# Mutating a minibinder against a putative Nudix hydrolase

The target is a putative Nudix hydrolase from Candidatus Protochlamydia naegleriophila.

Target sequence: MSFRISVESVIYRHLQDMPGEVLLVKRASDCRVAPNVWNVPAGKVDFLERTYEAVVRETSEETGLKVKVVQLLSEDAFEIRVGDDKAYRNMFTYLTQATDNDQEVKLNKEHTQFKWVTEKEIHSEEYASLMPRLKQIILEVFKSHE

Starting binder sequence: GKTLTVDFSSKAALNDVAWDLVEEGDEELLKLFIKALKKEGFGKEDKAMIRFISAISGLSEEEIIELLESKN

Here is the predicted structure of the unmutated complex.
């Protein structure tokens, strides 16, 4: 049996005279699972860690960005049963924002690329590997920040 | 024998289920999951889900559509 509480960071920015953007990160080509898949920064919540603390920590570890939590966008819970084994998942997806817009993205080695992606760009074939659930959440963020 | 039970109470998490099954490396269970989606009303019109599963698993979109339409 496994139980996982996980967080996702939808990092939104709106630079002067630019359309709004969200940070996407691409999984490394040598990942055993889902290589070259576009994702958002994400990770597991540690023991005695609140979810909004975890999303700040994971964002920093994976991208080097210091962010603040703006709001909870989604909370999902599901169960998978495989024979006698169970997997329980709770996923918390947060809207986050860099504390300072002059920070540079510095990926750890689990990701090979990053891109600040606009609403128009997220529909391109380049990002077809992004989870449909995340794409829908991100589109709602763009819509609410028009 | 392997058996699969998925909690469909949160449809928003169905792509996370597919991801978990790919992560476990059990192609047979992934195919069972895809067939089970038919019972929940998913079909070839669900292009975003089909593309995502194809991208993470390496199954072709045509294979996934065949599974969604399968009797078994």
């Amino acid at each position: 049996m496994s139980f996982r509480i996980s967080v996702e960071s939808v990092i939104y920015r709106h630079l002067q005279d630019m359309p709004g953007e969200v940070l996407l990160v691409k999984r490394a080509s040598d990942c055993r699972v889902a290589p070259n898949v576009w994702n958002v920064p994400a990770g597991k919540v540690d023991f005695l860690e609140r979810t909004y603390e975890a999303v700040v920590r994971e964002t920093s570890e994976e991208t080097g960005l210091k962010v603040k939590v703006v709001q909870l966008l989604s909370e999902d819970a599901f169960e998978i049963r495989v024979g006698d084994d169970k997997a329980y998942r709770n996923m918390f997806t947060y809207l986050t924002q860099a504390t300072d817009n002059d920070q540079e993205v510095k990926l750890n080695k689990e990701h090979t690329q990053f891109k600040w992606v606009t609403e128009k760009e997220i529909h391109s074939e380049e990002y077809a590997s992004l989870m449909p659930r995340l794409k829908q959440i991100i589109l709602e963020v763009f819509k609410s920040h028009e | 024998g392997k058996t699969l039970t998925v909690d469909f109470s949160s449809k928003a998490a169905l792509n996370d289920v597919a991801w978990d099954l790919v992560e476990e490396g059990d192609e047979e269970l992934l195919k069972l999951f895809i067939k089970a989606l038919k019972k929940e009303g998913f079909g070839k019109e669900d292009k975003a889900m089909i593309r995502f599963i194809s991208a993470i698993s390496g199954l072709s979109e045509e294979e996934i559509i065949e599974l969604l339409e399968s009797k078994n």

All structures and binding effects here are computed predictions, not measurements.

## 1. D16E, F52Y and A55G

Q: In the starting binder, our first reference, Asp16 contacts target Phe78 and forms a salt bridge with Arg133. Binder Phe52 rests on target Met131 and Pro132, while Ala55 has no steady partner. What's the predicted effect of D16E, F52Y and A55G on binding?

A: Negative. No reliable pose emerges. A longer acid, an added hydroxyl or a helix-loosening glycine could each be responsible.

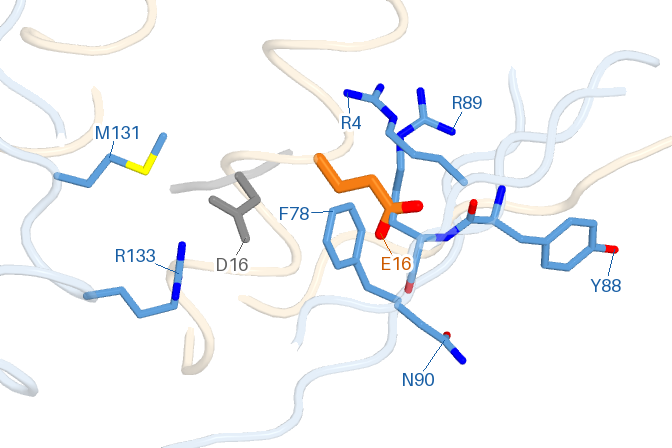
D16E overlaid on the reference pose near target Phe78 and Arg133, with the old side chain gray, the new one orange and target residues blue. Here and below, any dashes link polar atoms that lie close in one sampled model; only those that persist from model to model count as bonds in the text.

## 2. A12E and W19F

Q: On the binder's first helix, Ala12 touches target Arg133, and Trp19 lies against target Arg27, Ala34 and Met131. Is the A12E/W19F variant predicted to bind more tightly than the reference?

A: No; it is far weaker, with no dependable pose. Glutamate might seem a natural partner for arginine, but any benefit is invisible in this pair.

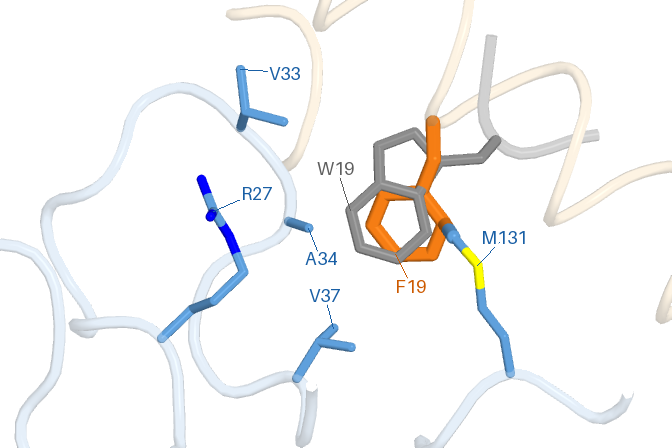
W19F beside target Arg27, Ala34 and Met131.

## 3. E23A and I56L

Q: Binder Glu23 leans on target Val33, and Ile56, in the third helix, on target Ala34. Is predicted binding preserved with E23A and I56L?

A: No, it's reduced, and the placement is uncertain. Both mutations alter side chains facing the same target loop, so a poorer fit there is plausible.

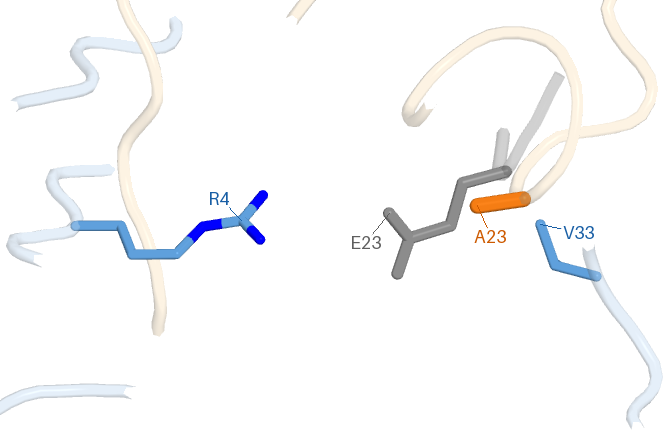
E23A overlaid on the reference pose near target Arg4 and Val33.

## 4. A13V, V17Y and F52W

Q: Binder Ala13 and Val17 meet target Phe78, with Val17 also reaching Ile80. Binder Phe52 covers target Met131 and Pro132. How do A13V, V17Y and F52W affect modelled binding?

A: Negatively, and no convincing complex forms. Every mutation adds bulk at an existing contact, which suggests crowding.

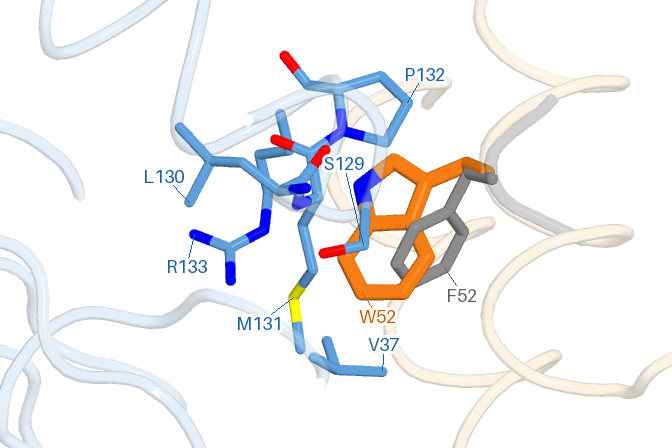
F52W overlaid on the reference pose near target Met131 and Pro132.

## 5. D7E, A12L and V17A

Q: Binder Asp7 pairs backbone to backbone with target Glu79, bringing their negative side chains together. Binder Ala12 touches target Arg133, and Val17 touches target Phe78 and Ile80. Should D7E, A12L and V17A tighten predicted binding?

A: Yes, greatly, and this variant becomes the reference. Glu7 keeps the backbone bond, Leu12 spreads onto target Pro132 and Gln136, and Ala17 retains valine's partners. Binder Ser9 gains a backbone bond to target Ala77 and Asp16 reaches target Met91, though Thr5 and Ala13 lose packing. A smaller residue 17 may let the helix settle closer, but no mutation is isolated.

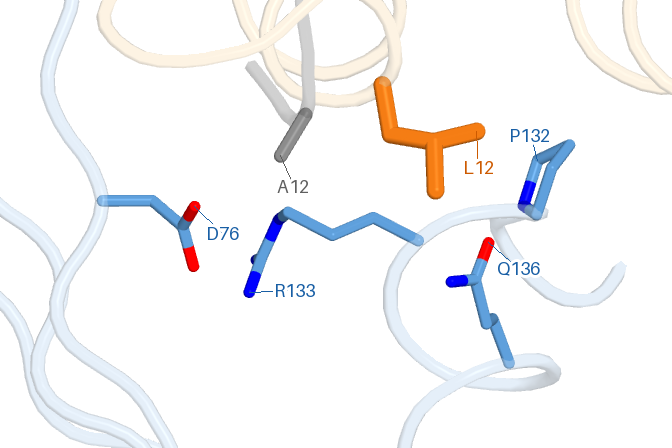
A12L beside target Pro132, Arg133 and Gln136.

## 6. F8Y and L12A

Q: Phe8, on the binder's strand, grazes target Ala77 and Phe78. Binder Leu12 contacts target Pro132, Arg133 and Gln136. Does predicted binding survive F8Y and L12A?

A: It is preserved and improved, making this the new reference. Tyr8 still only grazes the target, and Ala12 touches just Arg133. Binder Ser9 and Asn15 gain hydrogen bonds to target Asp76 and the Arg133 backbone, respectively, and binder Ala13 returns to target Phe78. Leucine appears dispensable, pointing to D7E, V17A or both for the previous gain.

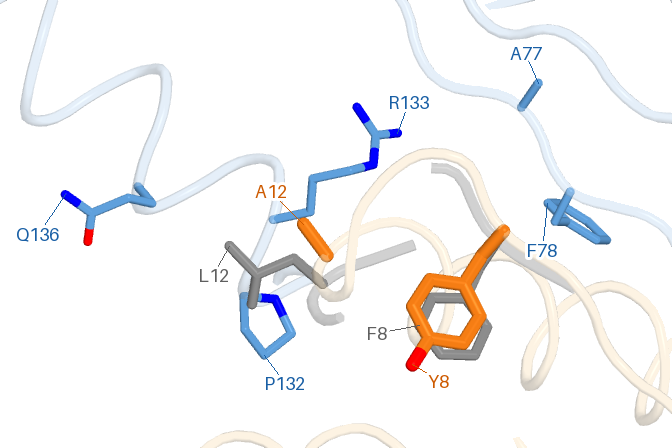
L12A and F8Y with target Ala77, Phe78, Pro132 and Arg133.

## 7. E7L, A17W and L29M

Q: Binder Glu7 bonds to the backbone of target Glu79, their like charges lying close. Binder Ala17 sits on target Phe78, and Leu29, in the second helix, on target Val82. What's the computed effect of E7L, A17W and L29M?

A: Strongly negative, with no trustworthy pose. Tryptophan in a space suited to alanine is the likeliest problem, although the other mutations may contribute.

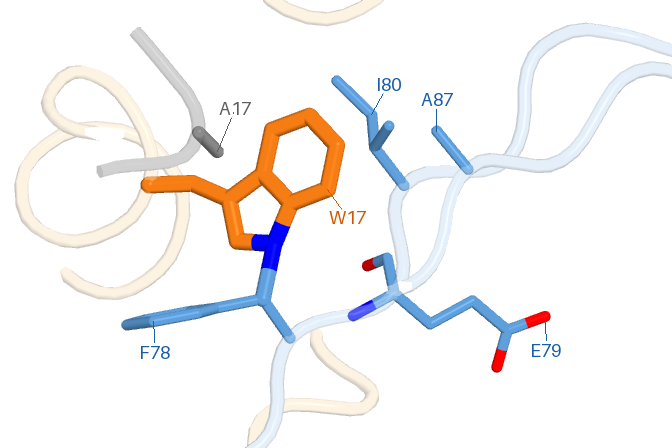
A17W beside target Phe78 and Ile80.

## 8. E7Y and L21I

Q: Binder Glu7 pairs with target Glu79, and Leu21, in the first helix, rests on target Ile80. Is the E7Y/L21I variant expected to bind more tightly?

A: No, binding is essentially unchanged. Tyr7 keeps the backbone bond and lies across target Glu79 and Arg81, while Ile21 maintains the hydrophobic contact. Removing the like charge brings no evident gain, so the backbone pairing probably matters more.

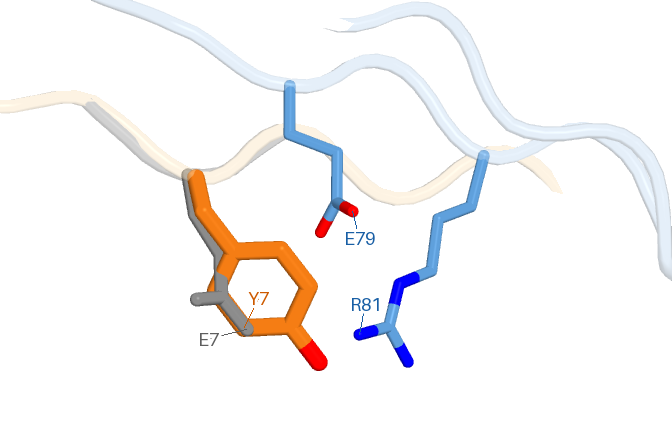
E7Y beside target Glu79 and Arg81.

## 9. W19I and A55Y

Q: Binder Trp19 now spans target Arg27, Val33, Ala34, Val37 and Met131, while Ala55 touches target Ser129. Is modelled binding preserved with W19I and A55Y?

A: No, it's greatly reduced. Ile19 holds only Met131, and Tyr55 finds nothing beyond Ser129. Binder Ser9 loses its hydrogen bond to target Asp76, and Ile56 leaves target Val37. Isoleucine's branching near the backbone or tyrosine's bulk may shift the helices.

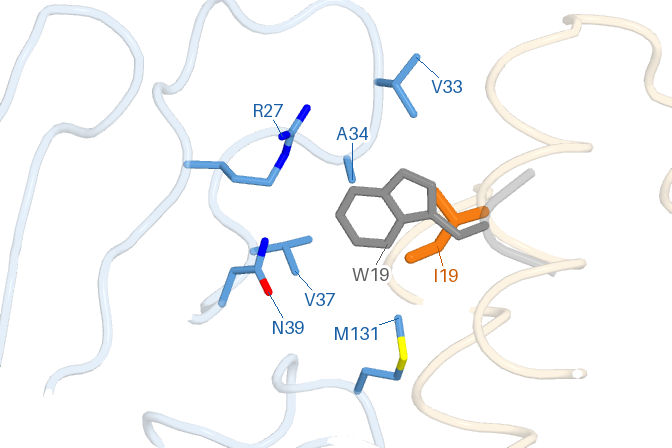
W19I with target Arg27, Val33, Ala34, Val37 and Met131.

## 10. L4W and A48P

Q: Leu4, on the binder's strand, brushes target Ile80, Arg81 and Val82. Ala48, in the third helix, sits against target Pro132. What do L4W and A48P do to predicted binding?

A: The effect is strongly negative, and the pose is unresolved. Proline lacks the backbone NH used in helical hydrogen bonding and may distort the helix. Tryptophan could also crowd the strand.

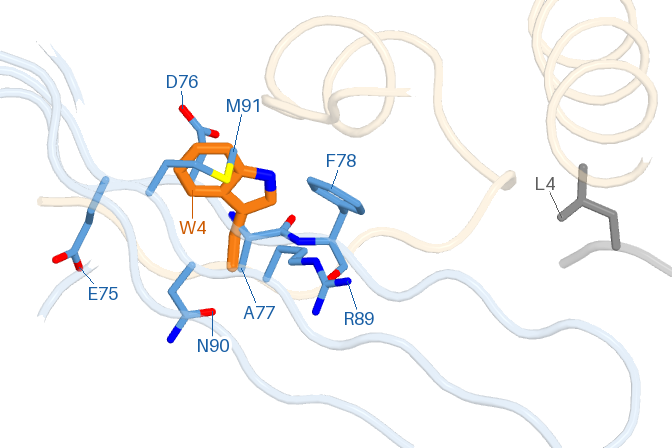
L4W overlaid on the reference pose, with target Ala77, Phe78 and Arg89.

## 11. E7D and L21D

Q: Binder Glu7 lies alongside target Glu79, and Leu21 covers target Ile80. Do E7D and L21D give tighter computed binding?

A: No; it is much weaker, with no reliable placement. Asp21 would put a charge against a hydrophobic side chain, which is usually costly. Restoring the shorter acid at position 7 may add to the loss.

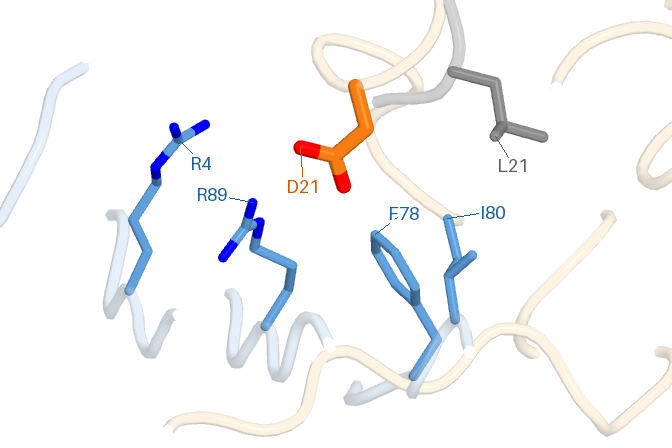
L21D overlaid on the reference pose near target Phe78 and Ile80.

## 12. A13V and F52E

Q: Binder Ala13 meets target Phe78, and Phe52 covers target Met131 and Pro132. Does predicted binding hold up with A13V and F52E?

A: No, it falls sharply, and no credible pose remains. Glutamate is a poor chemical match for methionine and proline. Both variants containing Val13 also do badly, so neither mutation can take sole blame.

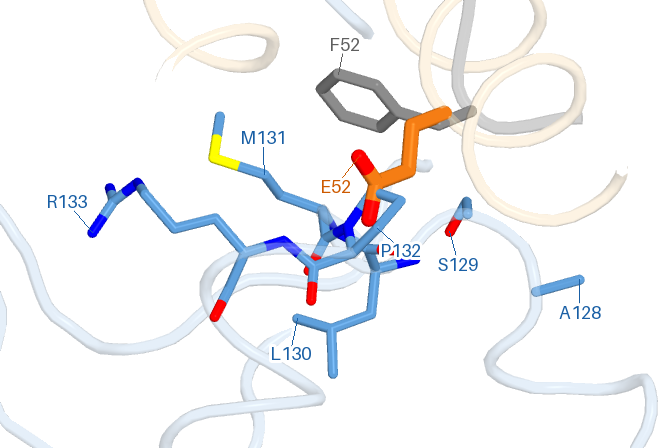
F52E overlaid on the reference pose near target Met131 and Pro132.

## 13. G43S and R51A

Q: Gly43, in a binder loop, has no steady target contact. Arg51, in the third helix, forms a salt bridge with target Glu125. What's the predicted effect of G43S and R51A?

A: Neutral. Ser43 finds no lasting partner, and Ala51 merely brushes target Ala128. The lost bridge seems to contribute little, perhaps because water competes for those charges.

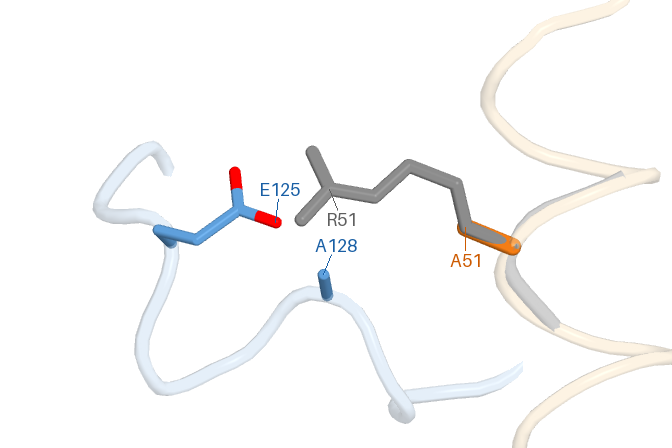
R51A with target Glu125 and Ala128.

## 14. E7R and A17F

Q: Binder Glu7 sits near the like charge of target Glu79, and Ala17 contacts target Phe78. Is the E7R/A17F variant modelled to bind more tightly?

A: No; binding is weaker. Arg7 forms a salt bridge with Glu79 and Phe17 reaches target Ile80 as well as Phe78, but binder Trp19 loses target Val37. The added ring may nudge the helix outward, consistent with the losses in the Tyr17 and Trp17 variants.

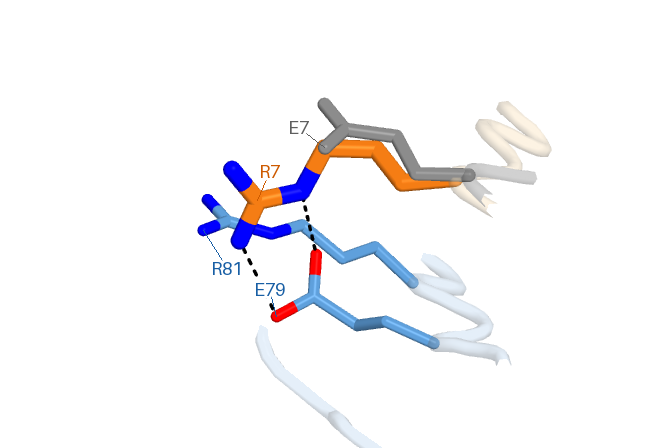
E7R beside target Glu79 and Arg81.

## 15. A48D and R51A

Q: Binder Ala48 touches target Pro132, and Arg51 pairs with target Glu125. Is predicted binding preserved with A48D and R51A?

A: Yes, essentially preserved. Asp48 stays on Pro132 and bridges to target Lys135, the Glu125 bridge disappears, and binder Lys2 reaches target Val82. Since the other R51A variant is also neutral, the new bridge apparently adds little.

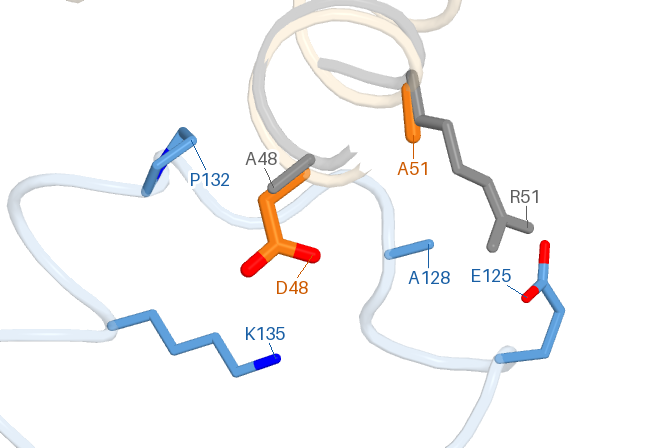
A48D and R51A with target Glu125, Pro132 and Lys135.

## 16. T3V and I56Q

Q: Thr3, just before the binder's strand, skims target Arg81, Val82 and Gly83. Binder Ile56 nestles against target Ala34 and Val37. How do T3V and I56Q affect computed binding?

A: Very negatively, leaving the pose uncertain. Polar glutamine probably suits this hydrophobic patch poorly. The Leu56 variant also loses ground, so shape may matter too, though neither mutation is tested alone.

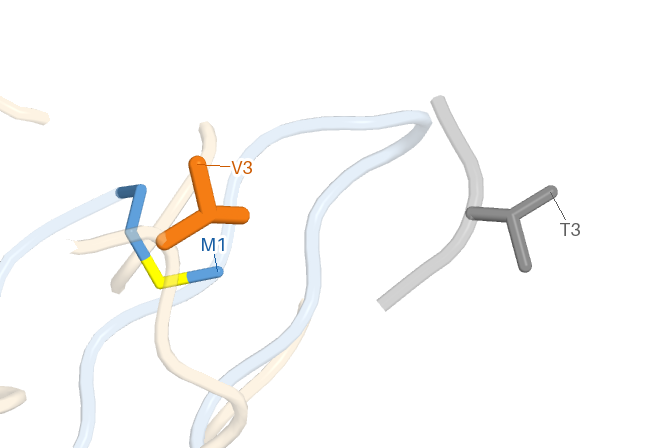
T3V overlaid on the reference pose, with target Met1.

## 17. N15D, W19F and E24D

Q: Binder Asn15 lies along target Met131, Pro132 and Arg133, hydrogen bonding to the arginine's backbone. Binder Trp19 spans the patch around target Ala34, and Glu24 grazes target Arg89. Do N15D, W19F and E24D tighten predicted binding?

A: No, it is essentially unchanged. Asp15 keeps asparagine's contacts, Phe19 touches only target Val33 and Ala34, and Asp24 has no steady partner. New packing of binder Leu4 on target Ile80 and binder Phe52 on target Leu130 may offset small losses elsewhere. Phe19 is tolerated here, casting suspicion on A12E in variant 2, although that reference differs.

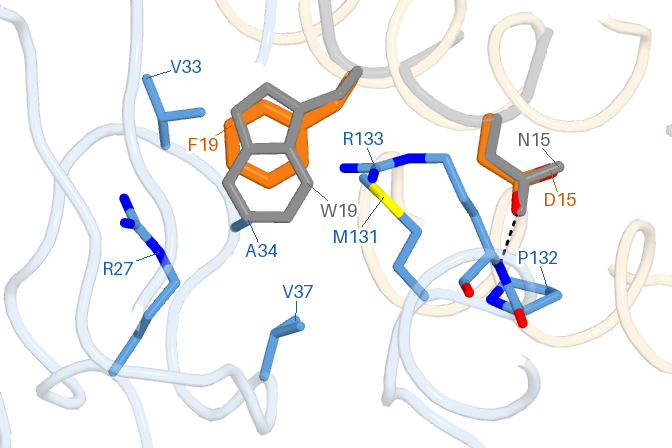
W19F and N15D with target Val33, Ala34, Met131 and Arg133.

## 18. E7H, N15Y and W19L

Q: Binder Glu7 pairs with target Glu79, Asn15 bonds to the backbone of target Arg133, and Trp19 covers the patch around target Ala34. Is modelled binding preserved with E7H, N15Y and W19L?

A: Yes, essentially. His7 adds a hydrogen bond to Glu79, Tyr15 stays on target Met131 and Pro132 but loses Arg133, and Leu19 only skims the surface. Binder Phe52 picks up target Leu130. The contacts don't fully explain why losing tryptophan costs so little.

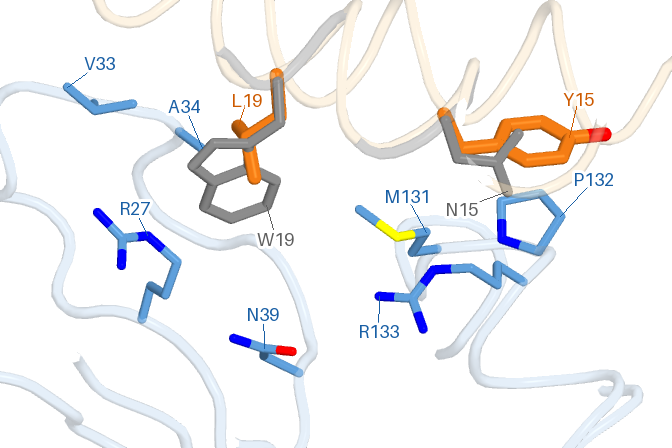
W19L and N15Y with target Val33, Ala34, Met131 and Pro132.

## What this target wants from a binder

The best design is variant 6, which carries D7E, F8Y and V17A. Its interface is confidently modelled, and its predicted binding is far better than the starting binder's.

Final binder sequence: GKTLTVEYSSKAALNDAAWDLVEEGDEELLKLFIKALKKEGFGKEDKAMIRFISAISGLSEEEIIELLESKN

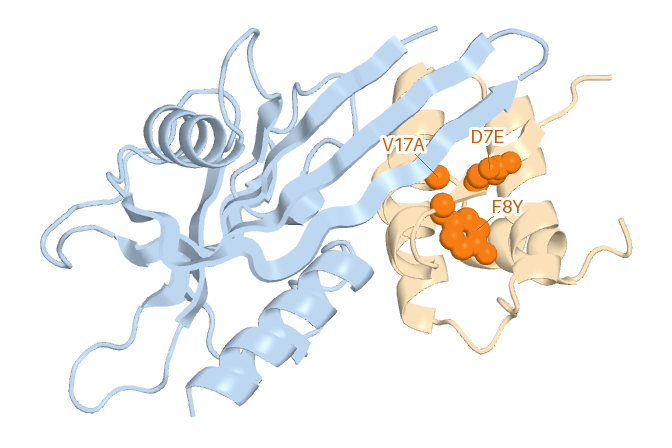
The final complex, with the target pale blue, the binder pale orange and side chains that differ from the start as orange spheres.

The predictions favor a binder strand that pairs with the target's: binder Thr5, Glu7 and Ser9 make backbone bonds to target Arg81, Glu79 and Ala77, respectively. Position 7 accepts glutamate, tyrosine or histidine.

Along the first helix, they favor alanine at 13 and 17, facing target Phe78, and leucine or isoleucine at 21, facing target Ile80. Binder Asp16 bridges to target Arg133, and Asp20 to target Arg4 and Arg89, though their individual worth is untested. Trp19 makes broad contact, yet phenylalanine and leucine can stand in alongside other mutations.

On the third helix, they favor keeping Phe52 over target Met131 and Pro132, and Ile56 against target Ala34 and Val37. Salt bridges from binder positions 48 and 51 look optional.

The predictions disfavor variants with aromatic bulk at 17, charge or polarity at 21, 52 or 56, or proline at 48. Because mutations always come in groups, these preferences remain inferences.